User: The target is staphylococcal complement inhibitor from Staphylococcus aureus: STSLPTSNEYQNEKLANELKSLLDELNVNELATGSLNTYYKRTIKISGQKAMYALKSKDFKKMSEAKYQLQKIYNEIDEALKSKY

The starting design is a 75-residue minibinder: VNDADDANPTDDQFMAVLDLAPDPRAEAIHDEPGVSRATTVRRIRRFIRRRGVSPDDARRMAHRLVRFYAEVDAA

Structure prediction before any mutation:
Amino acid sequence: STSLPTSNEYQNEKLANELKSLLDELNVNELATGSLNTYYKRTIKISGQKAMYALKSKDFKKMSEAKYQLQKIYNEIDEALKSKY
Amino acid sequence: VNDADDANPTDDQFMAVLDLAPDPRAEAIHDEPGVSRATTVRRIRRFIRRRGVSPDDARRMAHRLVRFYAEVDAA
């Protein structure tokens, strides 16, 4: 039988998969690049790079913060598109 | 043999670079028209130094930040 990971390792793996999915979703949507200025293009890349480096570190705290920042940026872009454009 | 890590920031330093990248002052320095890349790097290095970063770390971080902006702008 396979050796089971500890609870923390299991939680880290789940968080890493969630973060990767959020990163992929933002990259696929590209909502900021078609009708928004360079600021949102940079913001998406900054958040994406932070997520990639957090994944590399496997640090739970860094990955949690990166996930939060990605979700926040997604919400900011969505809010901007709904309220004005 | 050259080691690229001596010229590049650590992962933690690059995370700090990414924390600085959205700062309006850093963006304004990079986006100023008619300014050479070398001058832009020097101005960004000074901006980083004012935050208490060592001279060598600030140099590496400044080069990396300018490269990051250039990569984003080219994409």

How does it sit on the target?

Expert: All structures and binding changes here are computed, not measured. The binder lies against a helical, positively charged surface. In its first helix, Phe14, Met15, Leu18, Ala21 and Pro22 cover target Ile46, Gln49, Lys50 and Tyr53, while Asp11, Asp12 and Asp19 form salt bridges with target Lys56, Lys62 and Lys50, respectively. In its fourth helix, Phe68, Tyr69 and Val72 rest against target Arg42, Lys45 and Ile46. Binder Glu27, Asp31 and Asp73 all pair with that arginine.

User: In the first trial, does the binder with p.Pro22Ala bind less well than the starting design?

Expert: No, it is predicted to bind better, and becomes the baseline. Both side chains touch target Ile46, so the contacts don't explain the gain. Alanine may simply suit the first helix better than proline.

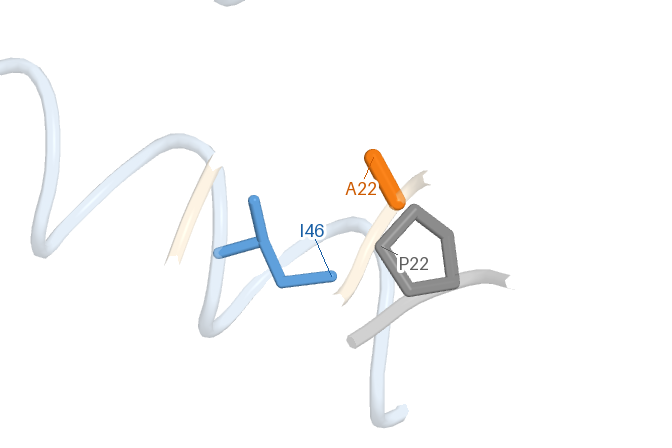
The p.Pro22Ala site beside target Ile46, with the old side chain gray, the new one orange and target residues blue. Dashes in these pictures mark polar contacts in a single prediction; the discussion ignores those that don't recur across predictions.

User: Do p.Asn8Gln, p.Phe14Leu, p.Asp19Gln and p.Tyr69Asp together favour binding or disfavour it?

Expert: They strongly disfavour predicted binding and are dropped. Binder Asn8, in a loop, has no lasting contact, but Phe14, Asp19 and Tyr69 engage target Tyr53, Lys50 and Arg42, respectively. The variant cannot be placed reliably on the target, and no single mutation can be blamed.

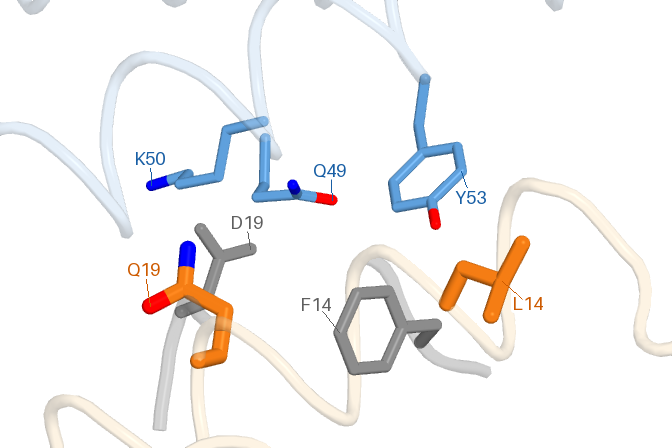
The p.Phe14Leu and p.Asp19Gln sites with target Gln49, Lys50 and Tyr53.

User: What does p.Asp11Trp do to binding?

Expert: It greatly weakens predicted binding, so Asp11 stays. The aspartate lies against target Tyr53 and pairs with Lys56. Tryptophan touches target Tyr53, Ala54 and Lys62, but has no charge to offer. Binder Asp12 also loses its salt bridge and Met15 leaves target Tyr53, suggesting that the bulky ring displaces its neighbours.

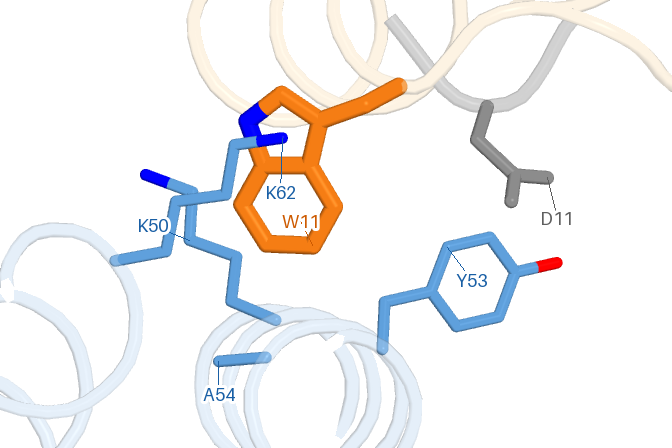
The p.Asp11Trp site with target Lys50, Tyr53, Ala54 and Lys62, the old binder overlaid on the new pose.

User: How would you describe the impact of p.Tyr69Glu?

Expert: Negative, the predictions suggest, so Tyr69 stays. Glutamate replaces ring packing against target Arg42 with a salt bridge, and the backbone of binder Ala21 gains a hydrogen bond to that arginine. However, binder Glu27 and Asp31 lose their bridges to it, and Met15 leaves target Lys50. The new acid may compete with those already there.

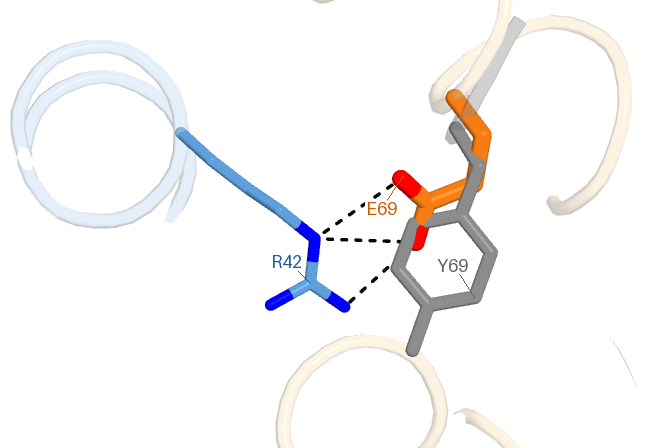
The p.Tyr69Glu site beside target Arg42.

User: Is combining p.Phe14Gly, p.Arg50Asp, p.Tyr69Leu and p.Ala75Asp a favourable change?

Expert: No, it is predicted to be unfavourable, and the baseline stands. Glycine gives up nearly all of the ring's contact with target Tyr53. Binder Leu69 still meets target Arg42, Asp75 adds a salt bridge to target Lys45, and binder position 50 remains outside the interface. Elsewhere, binder Val1 and Leu18 gain contacts, but Glu27 loses its bridge. The missing ring could matter, though this trial cannot isolate it.

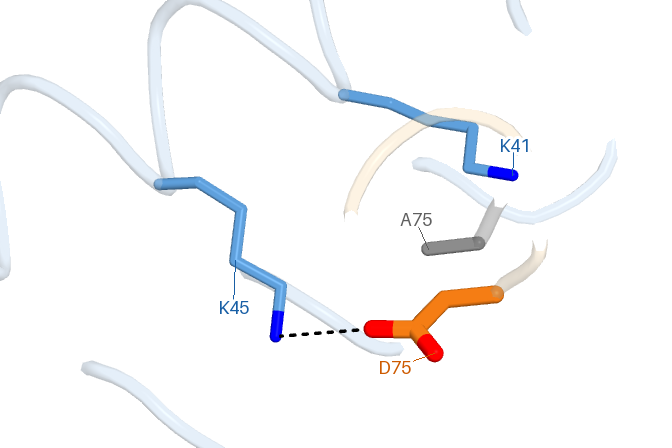
The p.Ala75Asp site with target Lys41 and Lys45.

User: Would p.Ala75Asp alone be preferred over the baseline?

Expert: No, neither is predicted to bind better, so Ala75 stays. The backbone of this last binder residue hydrogen-bonds to target Lys41, whereas aspartate only grazes Lys41 and Lys45. This neutral result suggests that the previous loss involves the other mutations.

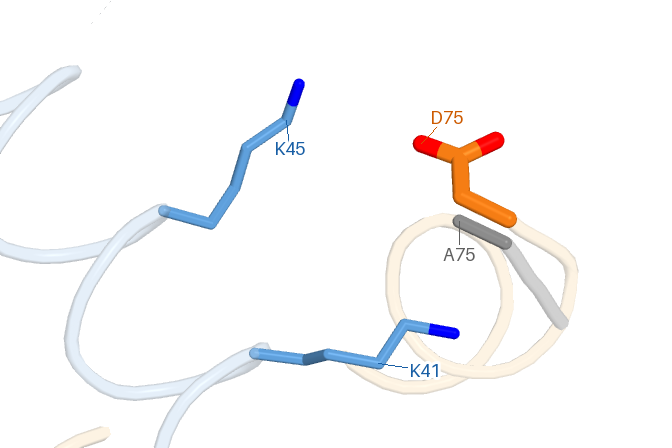
The lone p.Ala75Asp mutation with target Lys41 and Lys45.

User: Does the p.Glu27Tyr variant bind less well than the baseline?

Expert: Yes, less well in the predictions, so Glu27 stays. Tyrosine at this second-helix position leans on target Arg42 but cannot keep the salt bridge. Binder Tyr69 loses that arginine too, and Val72 and Ala75 let go of target Lys41. The added ring may crowd the fourth helix.

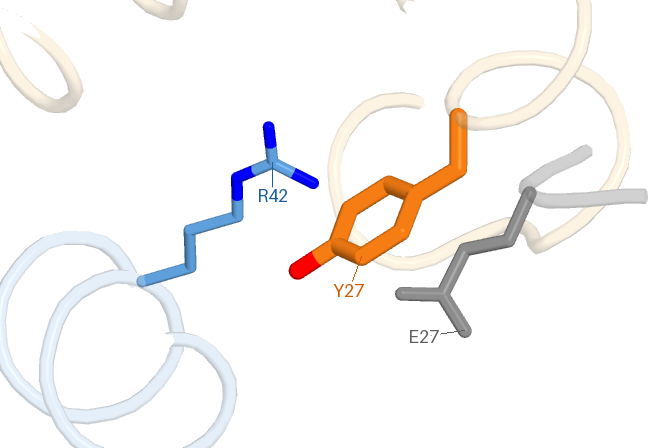
The p.Glu27Tyr site beside target Arg42.

User: Does p.Val72Tyr favour binding or disfavour it?

Expert: It strongly disfavours modelled binding and is dropped. Valine fits against target Lys41, Arg42 and Lys45. Tyrosine keeps these contacts and hydrogen-bonds to the backbone of target Thr38, Lys41 and Arg42. Yet binder Leu18 loses target Ile46, and binder Ala75 loses its hydrogen bond. The larger side chain may make its contacts at the expense of the overall fit.

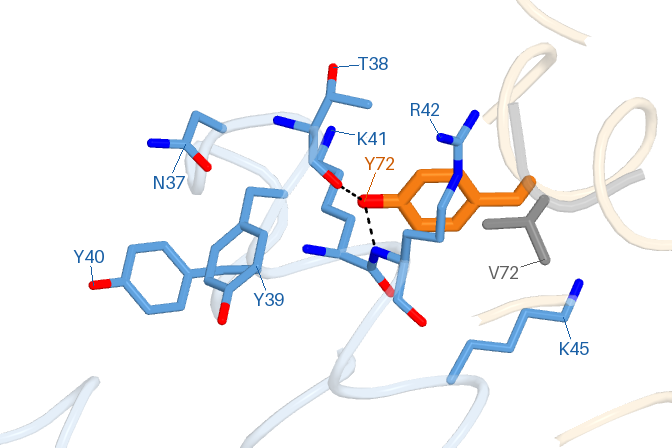
The p.Val72Tyr site with target Thr38, Lys41, Arg42 and Lys45.

User: What does p.Val72Glu do to binding?

Expert: It weakens predicted binding, so Val72 stays. Glutamate bridges to target Lys45, as binder Glu71 now does, but sits near the like charge of target Glu30. Binder Asp73 loses its bridge, and Leu18 and Ala75 lose the same contacts as with tyrosine. Both results suggest that a compact, nonpolar residue suits this spot.

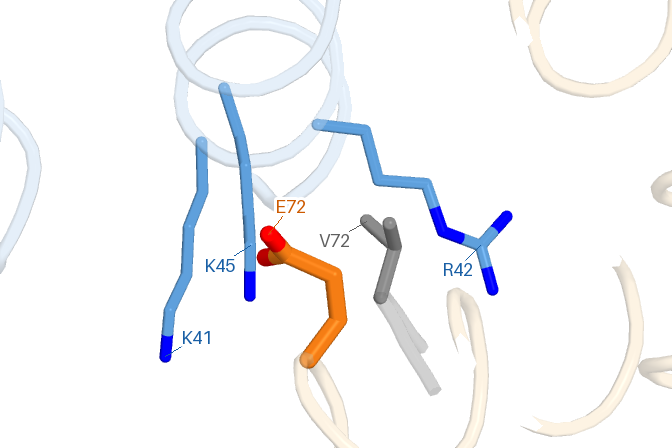
The p.Val72Glu site with target Lys41, Arg42 and Lys45.

User: How would you describe the impact of p.Phe14His?

Expert: Strongly positive, by the predictions, and this becomes the baseline. Like phenylalanine, histidine lies against target Tyr53, but its polar ring also hydrogen-bonds to it. Binder Leu18 now reaches that tyrosine too, although Ala75 loses its hydrogen bond. A smaller, polar side chain may let the first helix settle more snugly.

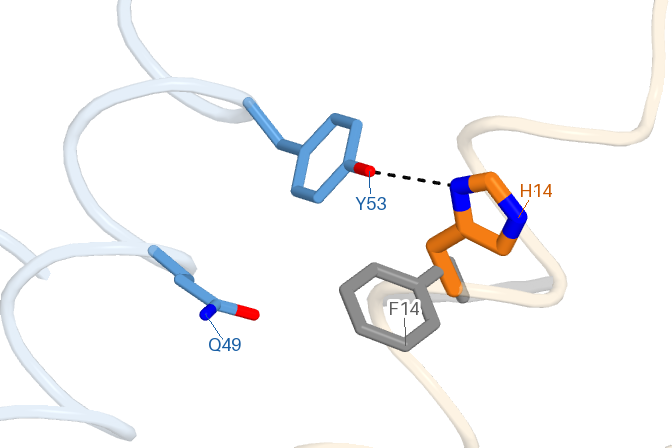
The p.Phe14His site with target Gln49 and Tyr53.

User: Is p.His63Gly a favourable change?

Expert: It is predicted to be neutral and is not kept. Neither residue at this fourth-helix position makes a lasting target contact, which fits the result. Binder Met15 loses contact with target Lys62 at no apparent cost.

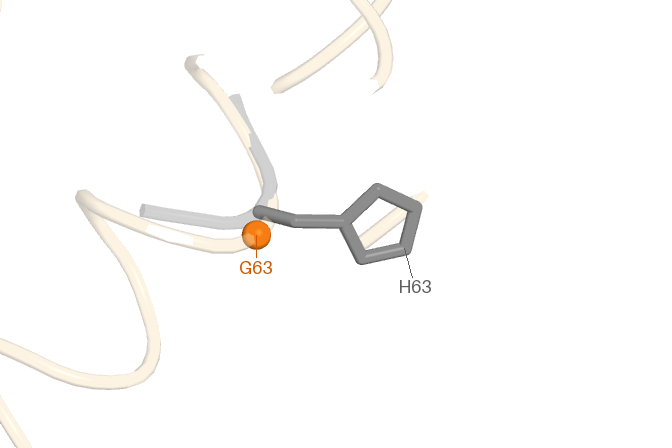
The p.His63Gly site, with no target residue near enough to draw.

User: Would a variant with p.Pro9Leu, p.Ala22Gly, p.His30Tyr and p.Arg50Asp be preferred over the baseline?

Expert: Yes, it is predicted to bind better, and all four mutations carry forward. The contacts don't explain why. Binder positions 9 and 50 stay off the target, position 30 only brushes target Arg42 either way, and glycine retains little of alanine's contact with target Ile46. Binder Asp73 also loses its salt bridge. No mutation can take individual credit.

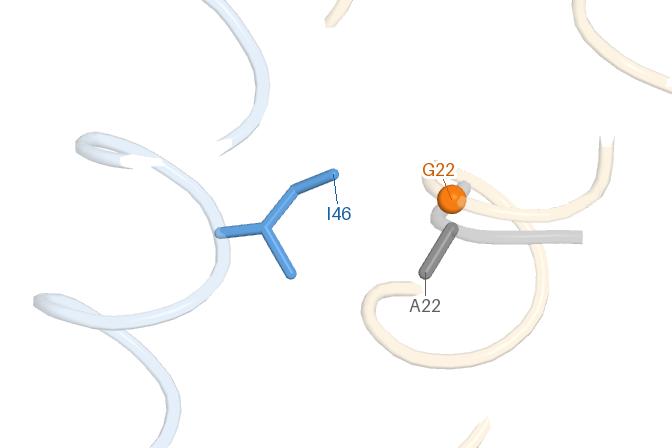
The p.Ala22Gly site beside target Ile46.

User: Does the p.His14Trp variant bind less well than the baseline?

Expert: Yes, its predicted binding is much weaker, so His14 stays. Tryptophan still meets target Tyr53 and hydrogen-bonds to Gln49, but binder Leu18 loses target Ile46 and Tyr53. New contacts from binder Val1, Asp73 and Ala75 do not compensate. The double ring is probably too large for close packing here.

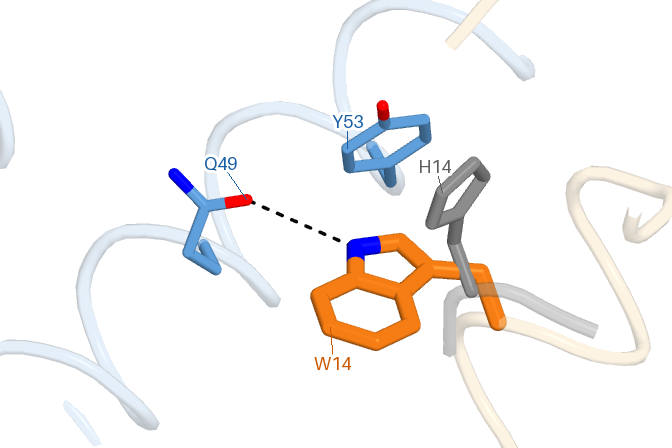
The p.His14Trp site with target Gln49 and Tyr53.

User: Does p.Leu18Thr favour binding or disfavour it?

Expert: It strongly disfavours computed binding, so Leu18 stays. Leucine spans target Ile46, Gln49, Lys50 and Tyr53. The shorter threonine keeps Ile46 and Lys50 and hydrogen-bonds to Gln49, but misses Tyr53, while binder Met15 loses target Lys50. A polar bond seems a poor substitute for this central hydrophobic packing.

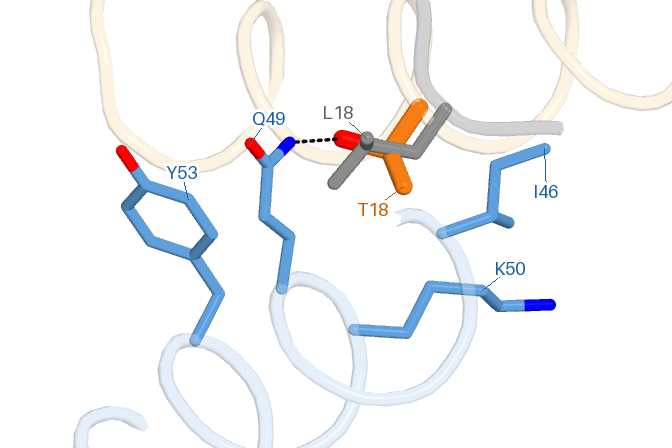
The p.Leu18Thr site with target Ile46, Gln49, Lys50 and Tyr53.

User: What do p.His14Gln, p.Asp23Asn, p.Glu27Ala and p.Tyr30His together do to binding?

Expert: Nothing notable; predicted binding holds steady, and the baseline stands. Glutamine preserves the contact with target Tyr53, and binder positions 23 and 30 still make little or no contact. Alanine gives up the bridge to target Arg42, but binder Asp73 regains one and Met15 reaches target Ala54. Gains and losses may cancel.

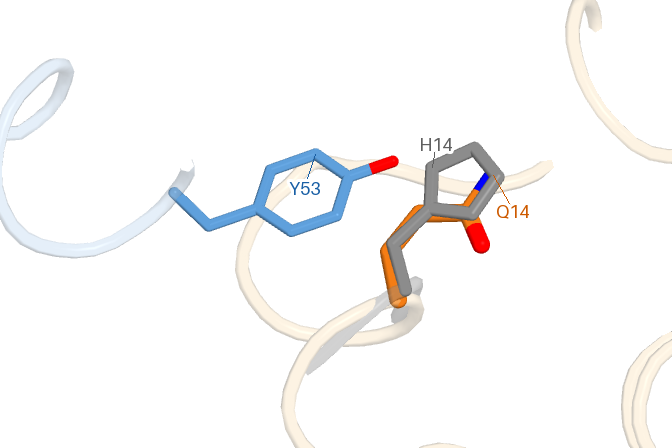
The p.His14Gln site beside target Tyr53.

User: How would you describe the joint impact of p.Asp11Glu, p.Asp19Tyr, p.Tyr69Gln and p.Asp73Tyr?

Expert: Strongly negative in the predictions, so none is kept. In the baseline, binder Asp11 and Asp19 pair with target Lys56 and Lys50, while binder Tyr69 rests on target Arg42, which binder Asp73 only skims. The variant's placement is too uncertain to describe new contacts or apportion blame.

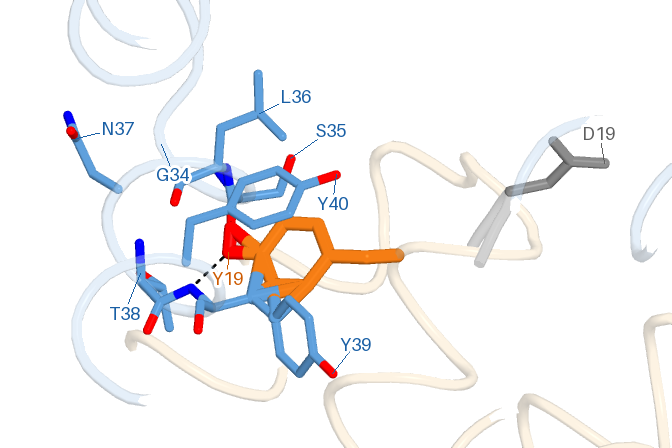
The p.Asp19Tyr site with target Gly34 through Tyr40, the old binder overlaid on the new pose.

User: Is combining p.Asp12Trp, p.Leu18Glu, p.Ala21Met and p.Tyr30Gln favourable?

Expert: No, it is predicted to be very unfavourable and is dropped. No dependable bound arrangement emerges. The set removes the acid paired with target Lys62, puts a charge at the central leucine position, enlarges a residue against target Ile46 and alters one at the fringe of Arg42. Burying a charge could be costly, but that effect is not isolated.

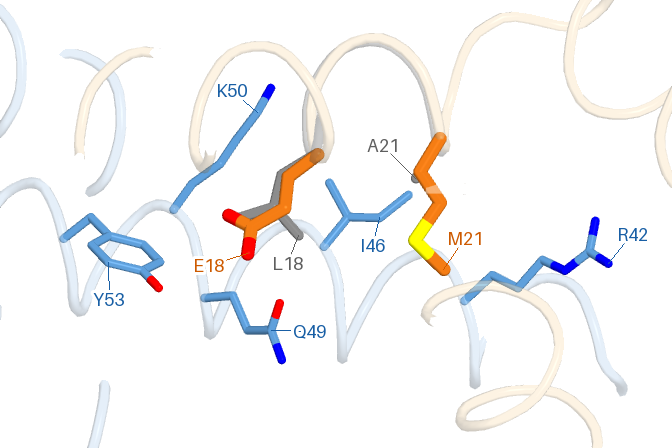
The p.Leu18Glu and p.Ala21Met sites with target Arg42, Ile46, Gln49, Lys50 and Tyr53.

User: Would a variant with p.Ala21Met, p.Glu27Trp, p.Asp31Gln and p.Arg64Tyr be preferred over the baseline?

Expert: No, the baseline is predicted to bind far better and stays. Methionine keeps contact with target Ile46, and tryptophan lies against target Thr38 and Arg42, but both second-helix salt bridges to that arginine disappear. Binder position 64 loses its faint contact with target Gln49, and binder Val72 leaves target Lys45. Losing both acids is a plausible cause, though unproven.

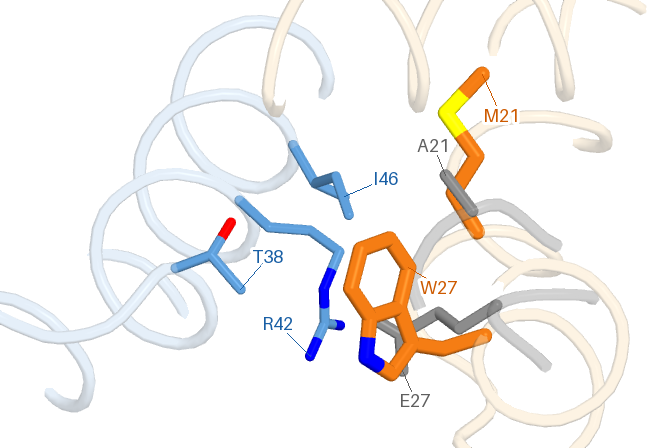
The p.Glu27Trp and p.Ala21Met sites with target Thr38, Arg42 and Ile46.

User: Does the p.Met15Trp variant bind less well than the baseline?

Expert: No, it is expected to bind about as well, and Met15 stays. Both residues touch target Lys50 and Lys62, but tryptophan trades target Tyr53 for Ala54 and Glu65. Binder Asp19 also comes near the like charge of that glutamate. There seems to be room for bulk here, without a net benefit.

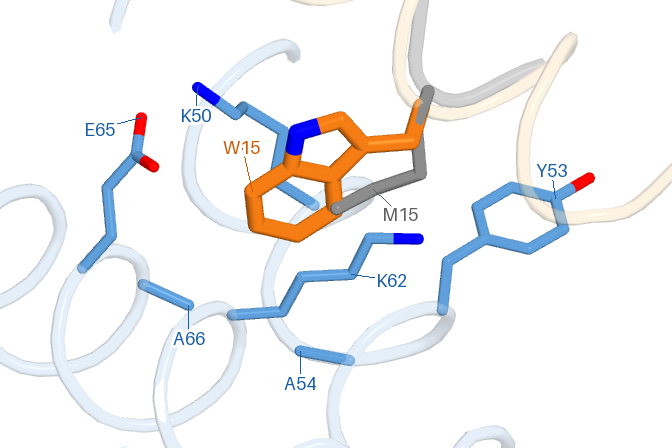
The p.Met15Trp site with target Lys50, Tyr53, Ala54, Lys62 and Glu65.

User: Which design is best overall?

Expert: The one carrying p.Pro9Leu, p.Phe14His, p.Pro22Gly, p.His30Tyr and p.Arg50Asp. It is predicted to bind far better than the start, with a confidently modelled interface.

Its sequence is: VNDADDANLTDDQHMAVLDLAGDPRAEAIYDEPGVSRATTVRRIRRFIRDRGVSPDDARRMAHRLVRFYAEVDAA

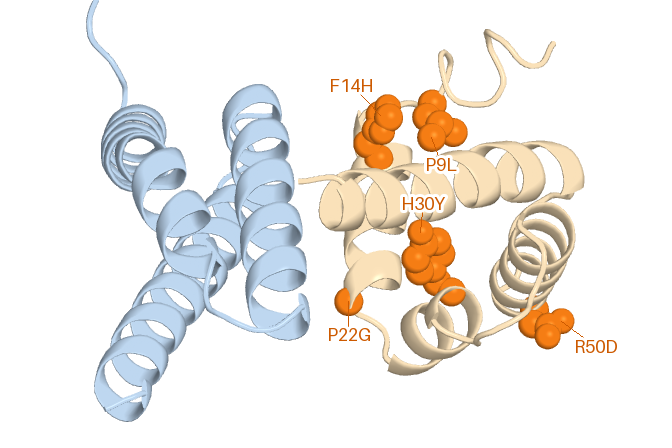
The final complex, with the target pale blue, the binder pale orange and side chains that differ from the start as orange spheres.

User: What does this target want from a binder?

Expert: The predictions favour close packing along target Ile46, Gln49, Lys50 and Tyr53, flanked by acids. On the binder, that means hydrophobic leucine at 18 and a medium-sized polar residue at 14, where histidine gives the clearest gain. Position 15 accepts methionine or tryptophan. In the fourth helix, Tyr69 and compact Val72 suit the surface around target Arg42, alongside binder Phe68, which is untested.

They also favour keeping binder Asp11, Asp12 and Asp19 opposite the target's lysines, and Glu27 and Asp31 near target Arg42. Of these acids, only 11 and 27 are tested alone, and alanine at 27 is tolerated in one combination.

They argue against tryptophan at binder positions 11 or 14, tyrosine at 27 or 72, threonine at 18, and extra acids at 69 or 72. A new hydrogen bond or salt bridge seems to offer little when it disrupts the packing and charge pairs already in place.